Nanobody design against a Halobacteriales Zn-ribbon protein

The target is a putative nucleic-acid-binding protein containing a Zn-ribbon, from Halobacteriales.

Target sequence: MTRDVGFDDFLDAVEAGDPQYLVDNDGRTHLPPMPYDPATGEKGLTERPVPEPGEILTHTTTQIATPQFEDDTPYVTAVASFGPVDITGQLRDISPENVEIGQAVTLGVERSETRDERVLVFYPA

Starting nanobody, numbered sequentially along the chain: QVQLQESGGGLVQAGGSLRLSCAASGSVSYWSFLTWYRQAPGKQREWVATMDQGGGTIYASSVEGRFTLSRDNAKNTVYLQMNSLKPEDTAVYYCNLLAGGREYWGQGTQVTVSS

This is the structural model for those sequences.
């Protein structure tokens, strides 16, 4: 079974409560993680803890009319800053009308009921 | 397996437009996010814009109002329409796809905006 080492490792760390981001030799941050720098091909990046809570930078609410996604809608997609990194995920445990820019969130992972795959999520802090 | 190929980059004058494409080879039935990132020389990679599977879009504040995501499901392609380009938009642009519990990256396409 082929594992996406960088991304699957990140999700495992989120589930363990210890998410990490990567820093290159020039001090630049990398998330979502890549196993190498795509511009240079360099490897050997250093891990650093993702600081929590994060802060919502922007969000959108999606309505899907098709039956195959009916159980997943409506949902909120957001980008949140966690210190030096920005992470995209779906919000949980808050009504879409109550989501605010600047809101504090924690990072989590859930399995999608529809597709049995792991999804990055944010919980209100 | 999925492979992503970015195209549409190039040299353009400030105020001009480009449309980037991120084409997926293979069949992609379900995906969570398709995201554009960019990286300028000597800078960290910057999030630009994200489309979720339902067609919802969100943009970094530096590009909102100038860049627009769209998709053509028949071609398995997501487009980034970049209008009113500025020299600070100069970067390699990468597409990223989260699909089927996996992450895929393209090789990048260079965008250069001259003053």
């Amino acid at each position: 079974m082929t594992r996406d080492v960088g991304f699957d490792d990140f999700l495992d760390a989120v589930e363990a409560g210890d998410p990490q981001y990567l820093v290159d030799n020039d001090g630049r941050t990398h998330l979502p993680p890549m196993p190498y720098d795509p511009a240079t091909g360099e490897k050997g990046l250093t891990e650093r803890p993702v600081p929590e809570p994060g802060e919502i930078l922007t969000h959108t609410t999606t309505q899907i009319a098709t039956p195959q996604f009916e159980d997943d809608t409506p949902y909120v997609t957001a980008v949140a800053s966690f210190g030096p990194v920005d992470i995209t995920g779906q919000l949980r445990d808050i009504s879409p009308e109550n989501v605010e820019i600047g809101q504090a969130v924690t990072l989590g992972v859930e399995r999608s009921e529809t597709r049995d795959e792991r999804v990055l999520v944010f919980y209100p802090a | 397996q999925v492979q992503l190929q970015e195209s549409g980059g190039g040299l353009v004058q400030a105020g001009g437009s480009l449309r980037l494409s991120c084409a997926a080879s293979g069949s992609v039935s379900y995906w969570s996010f398709l995201t554009w990132y960019r990286q300028a020389p000597g800078k960290q990679r910057e999030w630009v814009a994200t489309m979720d599977q339902g067609g919802g879009t969100i943009y970094a504040s530096s590009v909102e109002g100038r860049f627009t995501l769209s998709r053509d499901n028949a071609k398995n392609t997501v487009y980034l329409q970049m209008n009113s380009l500025k020299p600070e938009d100069t970067a390699v642009y990468y597409c990223n796809l989260l699909a089927g519990g996996r992450e895929y990256w393209g090789q990048g396409t260079q965008v250069t905006v001259s003053s």

All structures and binding effects here are computed rather than measured, so they may be mistaken.

1. With Y30G and I58M in the binder, affinity for the target is predicted to increase. Binder Y30 rests against target F69 and R115, whereas glycine makes a backbone hydrogen bond to target Q68. M58 keeps isoleucine's contacts with target T58, H59, T60, A78 and V79 and adds T77, perhaps because its flexible chain follows these strands more closely. Neither change can be credited alone, and both carry forward.

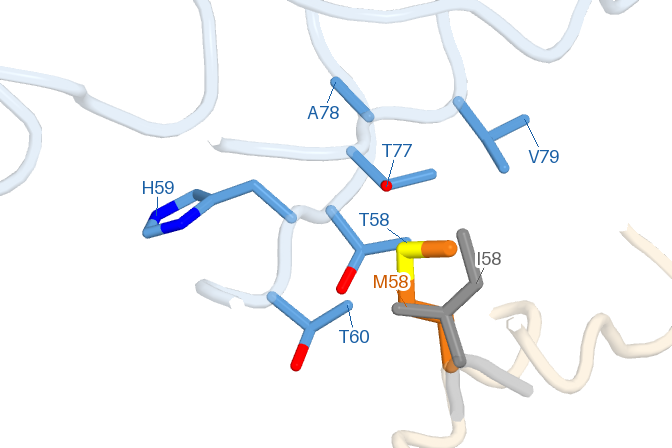
I58M beside target T58, H59, T60, T77, A78 and V79, with the old side chain gray, the new one orange and the target's residues blue. The close-ups each come from a single predicted structure, whose polar contacts are dashed; the discussion ignores those that don't recur across predictions.

2. The T50Y, E103I mutant, set against the best design so far, is predicted to be a much weaker binder. Beforehand, binder T50 grazes target V79 and T88, and binder E103 lies against target F7 and P32. The mutant cannot be placed reliably on the target, so contacts cannot tell us which change is responsible. Both are dropped.

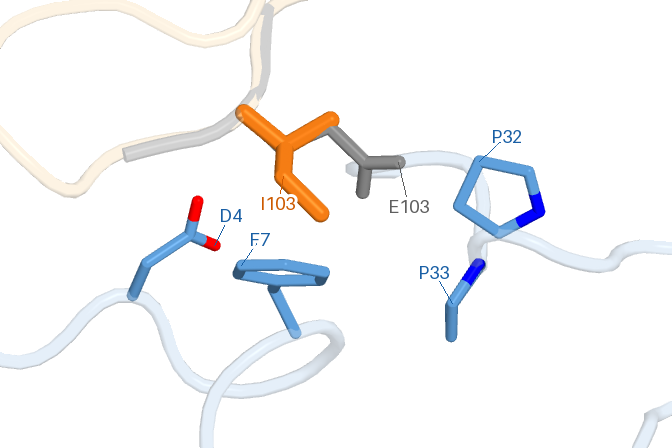
E103I laid onto the earlier design's pose, with target D4, F7, P32 and P33.

3. If the binder takes on D52L, its engagement with the target is expected to be severely impaired. Binder D52 hydrogen-bonds to target T62, which a leucine side chain cannot do. Leucine's bulk may also fit poorly here, but without a dependable model of this complex the cause stays open. D52 remains.

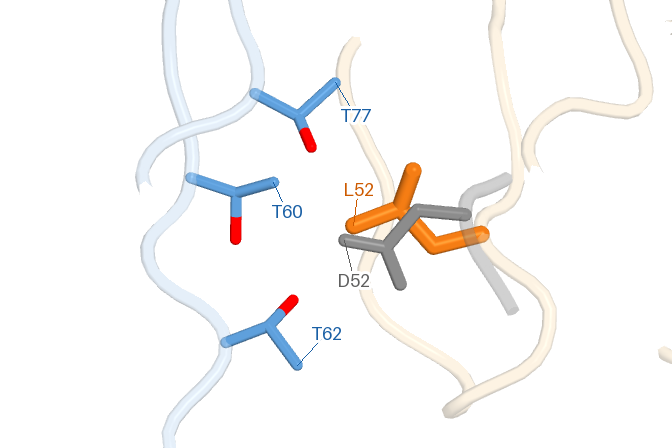
D52L overlaid on the earlier design's pose, with target T60, T62 and T77.

4. With E103L, predicted affinity rises sharply. Binder E103 lies against target F7 and P32 but holds its negative charge near target D4. Leucine keeps both contacts and the backbone hydrogen bond to D4, so the gain plausibly comes from removing repulsion and offering a nonpolar side chain to a nonpolar patch. Binder S32 and Q53 lose contact with target F69 and T66, respectively. E103L carries forward.

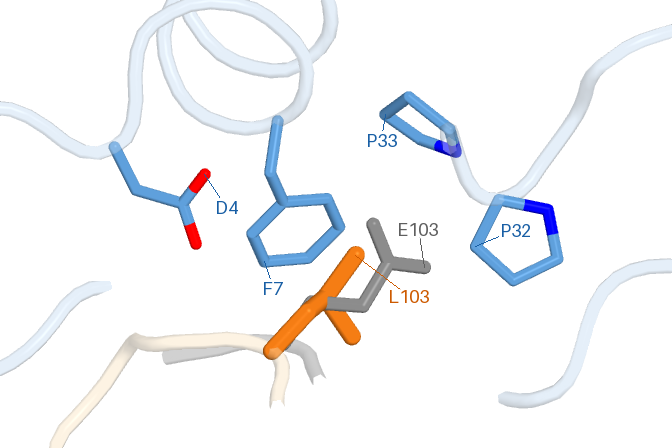
E103L with target D4, F7, P32 and P33.

5. The R102S mutant is computed to be a weaker binder than the best design so far. Binder R102 hydrogen-bonds to the backbone of target T2, while serine, presumably too short to reach, finds no lasting partner. Binder R45 also loses its contact with target M34, as does binder W105 with target P33. We keep R102.

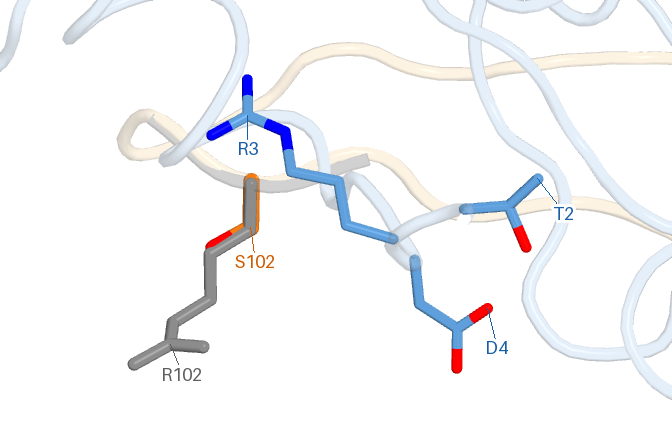
R102S with target T2, R3 and D4.

6. If the binder takes on S32D and T57P, its engagement is expected to be preserved. Binder D32 gains contact with target F69 but brings a like charge near target E117, and P57 gives up threonine's faint touch on target T60. Binder Q53 and G55 add hydrogen bonds to target T66 and T62. Gains and costs may cancel, and neither change is retained.

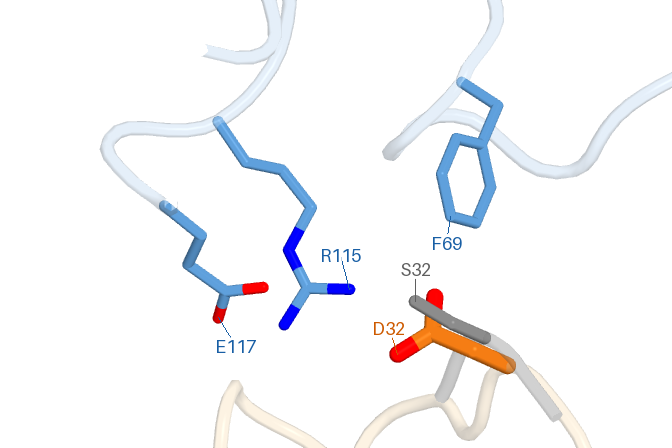
S32D with target F69, R115 and E117.

7. With G56Y and G100R, affinity is predicted to fall steeply. Binder Y56 lies against target T60 and T62, where glycine only brushes T60, and R100 has no more contact with target E117 than glycine does. Binder Q53 gains target F69, but binder D52 loses its hydrogen bond and packing with target T77. The new ring may displace its loop, though the pair cannot be separated. Both are discarded.

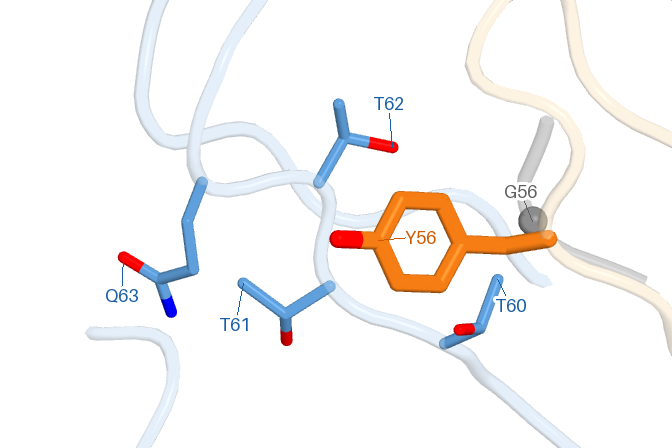
G56Y with target T60, T61, T62 and Q63.

8. The D52T, G56T mutant, compared with the best design so far, is a far weaker binder in the prediction. Before the changes, binder D52 hydrogen-bonds to target T77, and binder G56 skims target T60. No trustworthy arrangement emerges afterwards. Both mutants that replace G56 fare badly, suggesting a need for glycine's small size or flexibility, but each carries a second change. D52 and G56 stay.

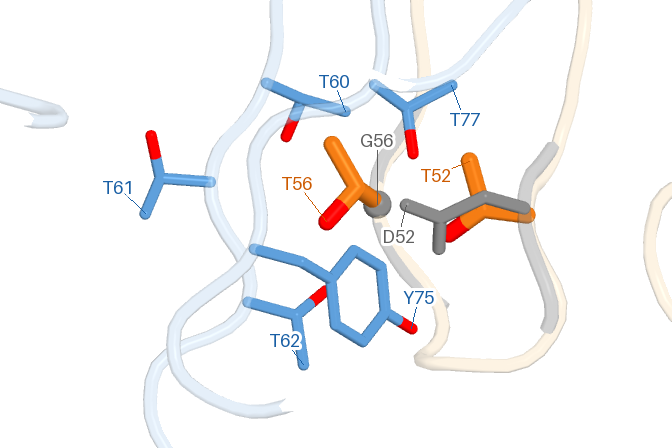
D52T and G56T laid onto the earlier design's pose, with target T60, T62, Y75 and T77.

9. If the binder acquires F33Y and G101L, its engagement is predicted to suffer. Binder Y33 keeps phenylalanine's contacts with target T77 and T88 but loses G89. Binder G101 makes a backbone hydrogen bond to target E117, which leucine replaces with simple packing against that acidic residue. Either loss could matter, and the pair is set aside.

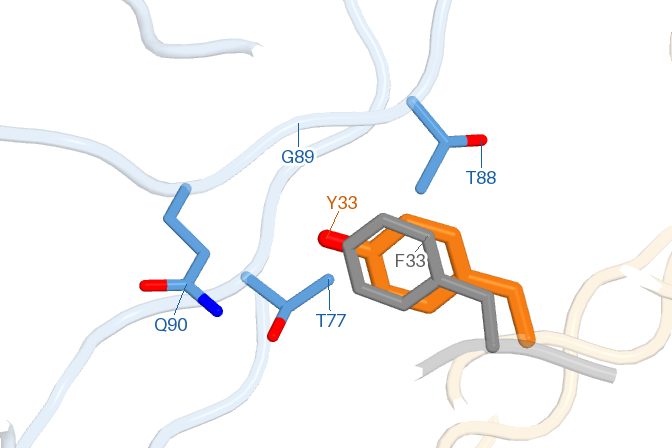
F33Y with target T77, T88, G89 and Q90.

10. With F33Y and Y59D, affinity is expected to increase. Binder Y33 again sits on target T77 and T88 without G89, while binder position 59 only grazes target T58 as either tyrosine or aspartate. These contacts do not explain the gain. Both changes carry forward.

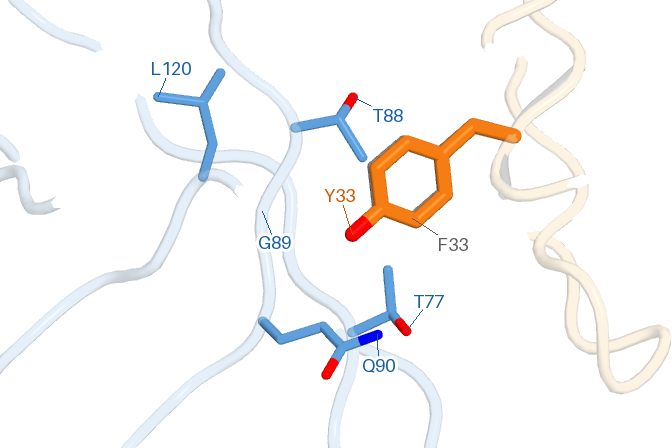
F33Y with target T77, T88, G89, Q90 and L120.

11. The Y33F mutant, set against the best design so far, is predicted to be an equivalent binder. Phenylalanine keeps target T77 and T88 and regains G89. This reversal isolates the hydroxyl group and finds little effect, which points to Y59D as the source of the gain in mutant 10 and G101L as the likely cost in mutant 9. Y33 stays.

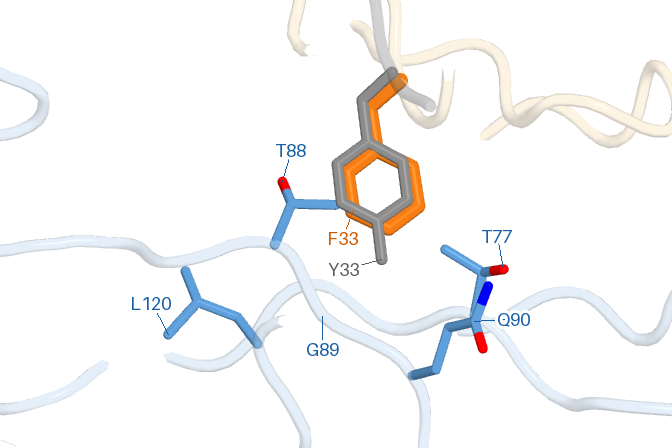
Y33F with target T77, T88, G89, Q90 and L120.

12. If the binder takes on Y33S and L98Y, its modelled engagement is greatly impaired. Serine leaves only a faint touch on target T88 where the ring covers T77 and T88, and binder D52 loses its hydrogen bond to target T77. Binder Y98 keeps leucine's contact with target F7 and adds hydrogen bonds to the backbone of target R118 and L120. Losing the ring at 33 is a plausible cause, though unproven. Neither change is kept.

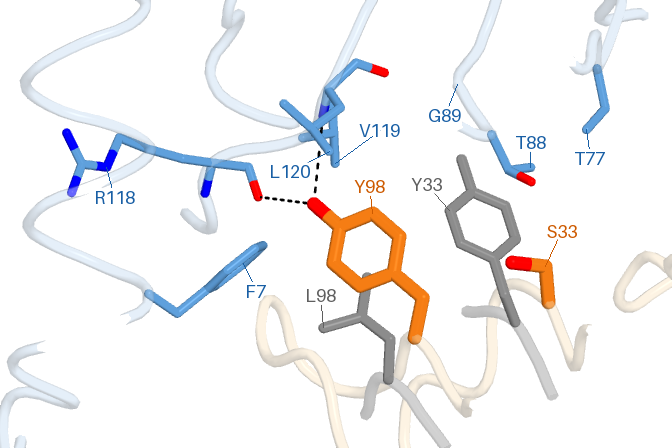
L98Y and Y33S with target F7, T77, T88, R118 and L120.

13. With G30W and Q53S, predicted affinity stays put. Both original residues lie at the edge of contact. Binder W30 now spreads over target Q68, R115 and E117, and binder S53 meets target F69. Extra contact with this part of the target apparently brings little net benefit, and we keep G30 and Q53.

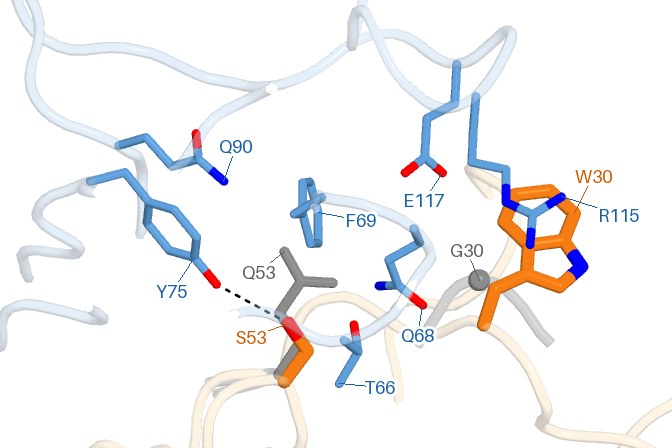
Q53S and G30W with target Q68, F69, Y75, R115 and E117.

14. The D52P, D59I mutant is computed to bind about as well as the best design so far. Binder P52 trades aspartate's hydrogen bond to target T77 for packing against T60 and T77, so a compact ring may substitute where leucine cannot. Binder I59 loses the faint touch on target T58. Unless the changes offset each other, neither aspartate is essential. Neither change is adopted.

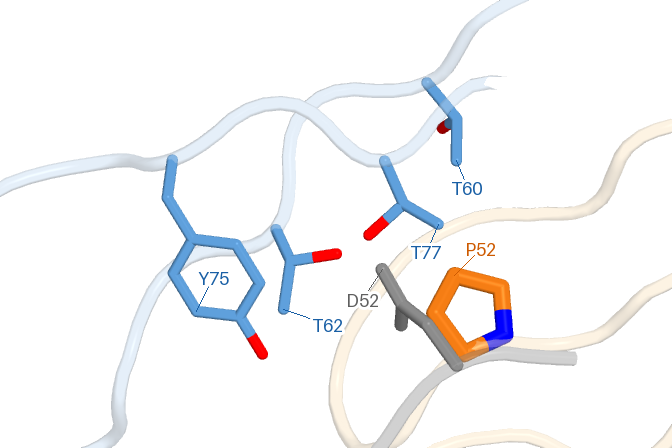
D52P with target T60, T62, Y75 and T77.

15. If the binder acquires G30D, its engagement is expected to hold steady. Aspartate settles against target R115, which glycine only brushes, but also approaches the negative charge of target E117. Attraction and repulsion may balance. Binder R45 loses contact with target M34, and G30 is retained.

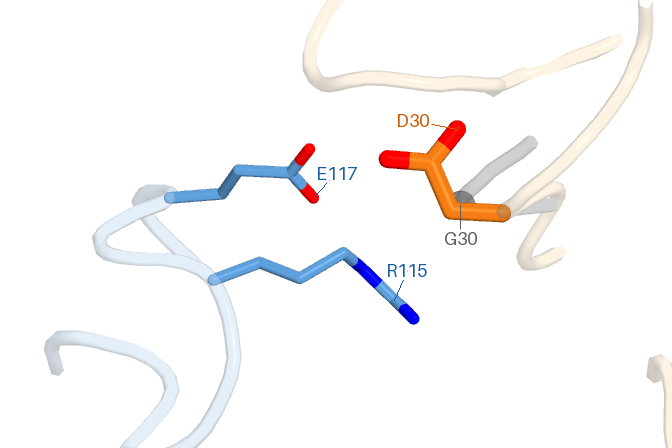
G30D with target R115 and E117.

16. With Q53R and G54R, affinity is predicted to drop greatly. Binder R53 loses glutamine's slight contacts with target Y75 and R115, while binder R54 lies against target T62 and forms salt bridges with E70 and D71. Binder L103 gains a backbone hydrogen bond with target D4, and binder R45 loses target M34. These contacts do not account for so large a loss, though the loop may need glycine at 54. Both changes are dropped.

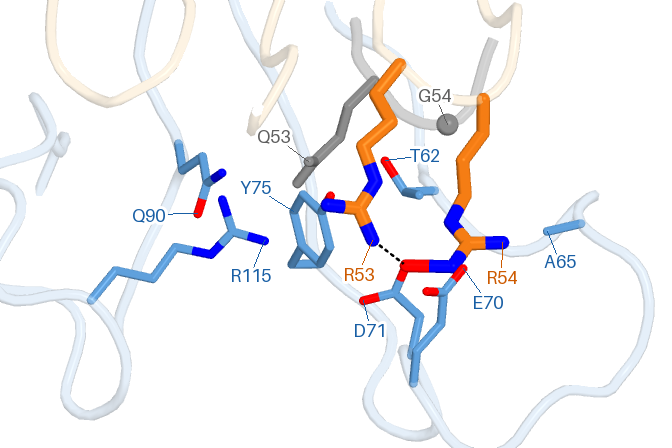
G54R and Q53R with target T62, E70, D71, Y75 and R115.

17. The G30P, L103V mutant is predicted to match the best design so far. Binder P30 makes fuller contact with target R115 than glycine does. Binder V103 loses target P33 but keeps F7 and P32, and its backbone hydrogen-bonds to target D4. A smaller aliphatic side chain seems adequate for this patch, but neither change carries forward.

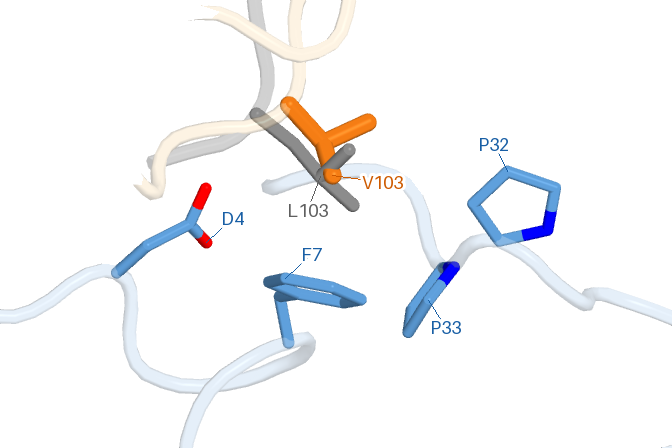
L103V with target D4, F7, P32 and P33.

18. If the binder takes on Q53W and L103F, its engagement is expected to weaken. Binder W53 rests on target F69, replacing glutamine's marginal contacts, and binder F103 meets the same target F7, P32 and P33 as leucine. Either large ring may fit awkwardly, but the contacts do not identify the cost. Q53 and L103 remain.

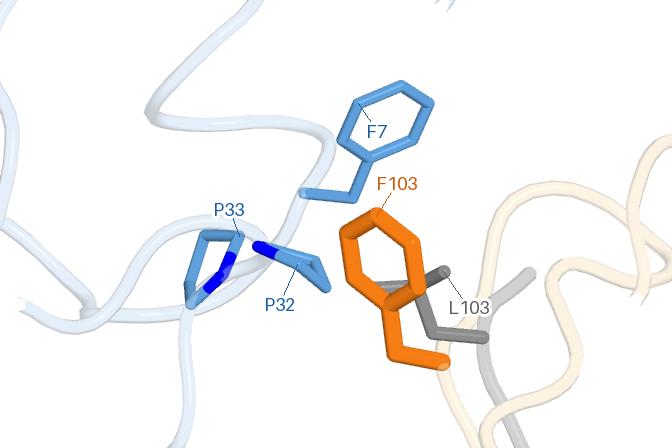
L103F with target F7, P32 and P33.

19. With T50I, affinity is predicted to increase. Binder T50 only grazes target V79 and T88, whereas isoleucine sits against T88, and binder W47 gains a hydrogen bond to target D86. Isoleucine keeps threonine's branched shape and adds nonpolar volume, probably filling a small gap that the tyrosine of mutant 2 may overfill. T50I is kept.

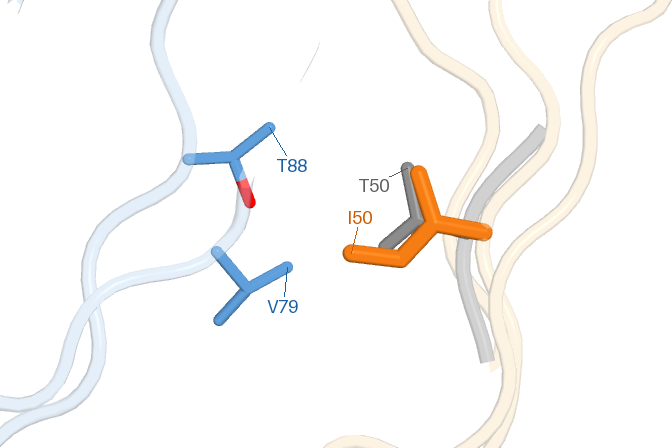
T50I with target V79 and T88.

The best design overall is mutant 19, which combines Y30G, F33Y, T50I, I58M, Y59D and E103L. It is predicted to bind far more strongly than the starting nanobody, and its interface is modelled with confidence.

Final sequence: QVQLQESGGGLVQAGGSLRLSCAASGSVSGWSYLTWYRQAPGKQREWVAIMDQGGGTMDASSVEGRFTLSRDNAKNTVYLQMNSLKPEDTAVYYCNLLAGGRLYWGQGTQVTVSS

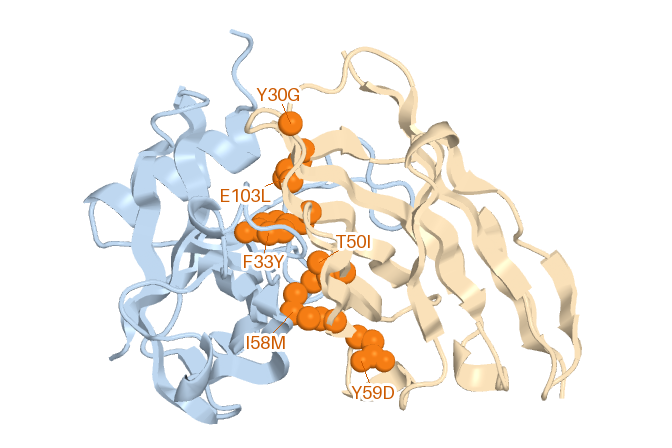
The whole final complex, with the target pale blue, the binder pale orange and the side chains that differ from the start as orange spheres.

What does this target want from a binder? At the patch around target F7 and P32, the predictions favor a medium-sized aliphatic side chain at binder 103, where replacing glutamate with leucine gives the clearest single gain. Binder L98 shares target F7, and binder R102 reaches the backbone of target T2. The binder's framework residues Y37, R45, Y94 and W105 cover target P32 to M34, although no mutant tests them.

Along the target's strands, the predictions favor an aromatic ring at binder 33 over target T77 and T88, and isoleucine at binder 50 beside T88. Binder M58 spans these strands broadly, though its contribution is never isolated. Binder 52 suits aspartate and appears to tolerate proline. Binder 59 does better with aspartate than tyrosine for reasons the contacts leave unexplained, while binder 30 accepts very different side chains.

The predictions disfavor a negative charge beside target D4, leucine at binder 52 and serine at binder 102. Less certainly, because the evidence comes from paired changes, they favor keeping the binder's glycines at 54, 56, 100 and 101 and avoiding aromatic rings at 50 and 103, even where a larger side chain offers additional contacts.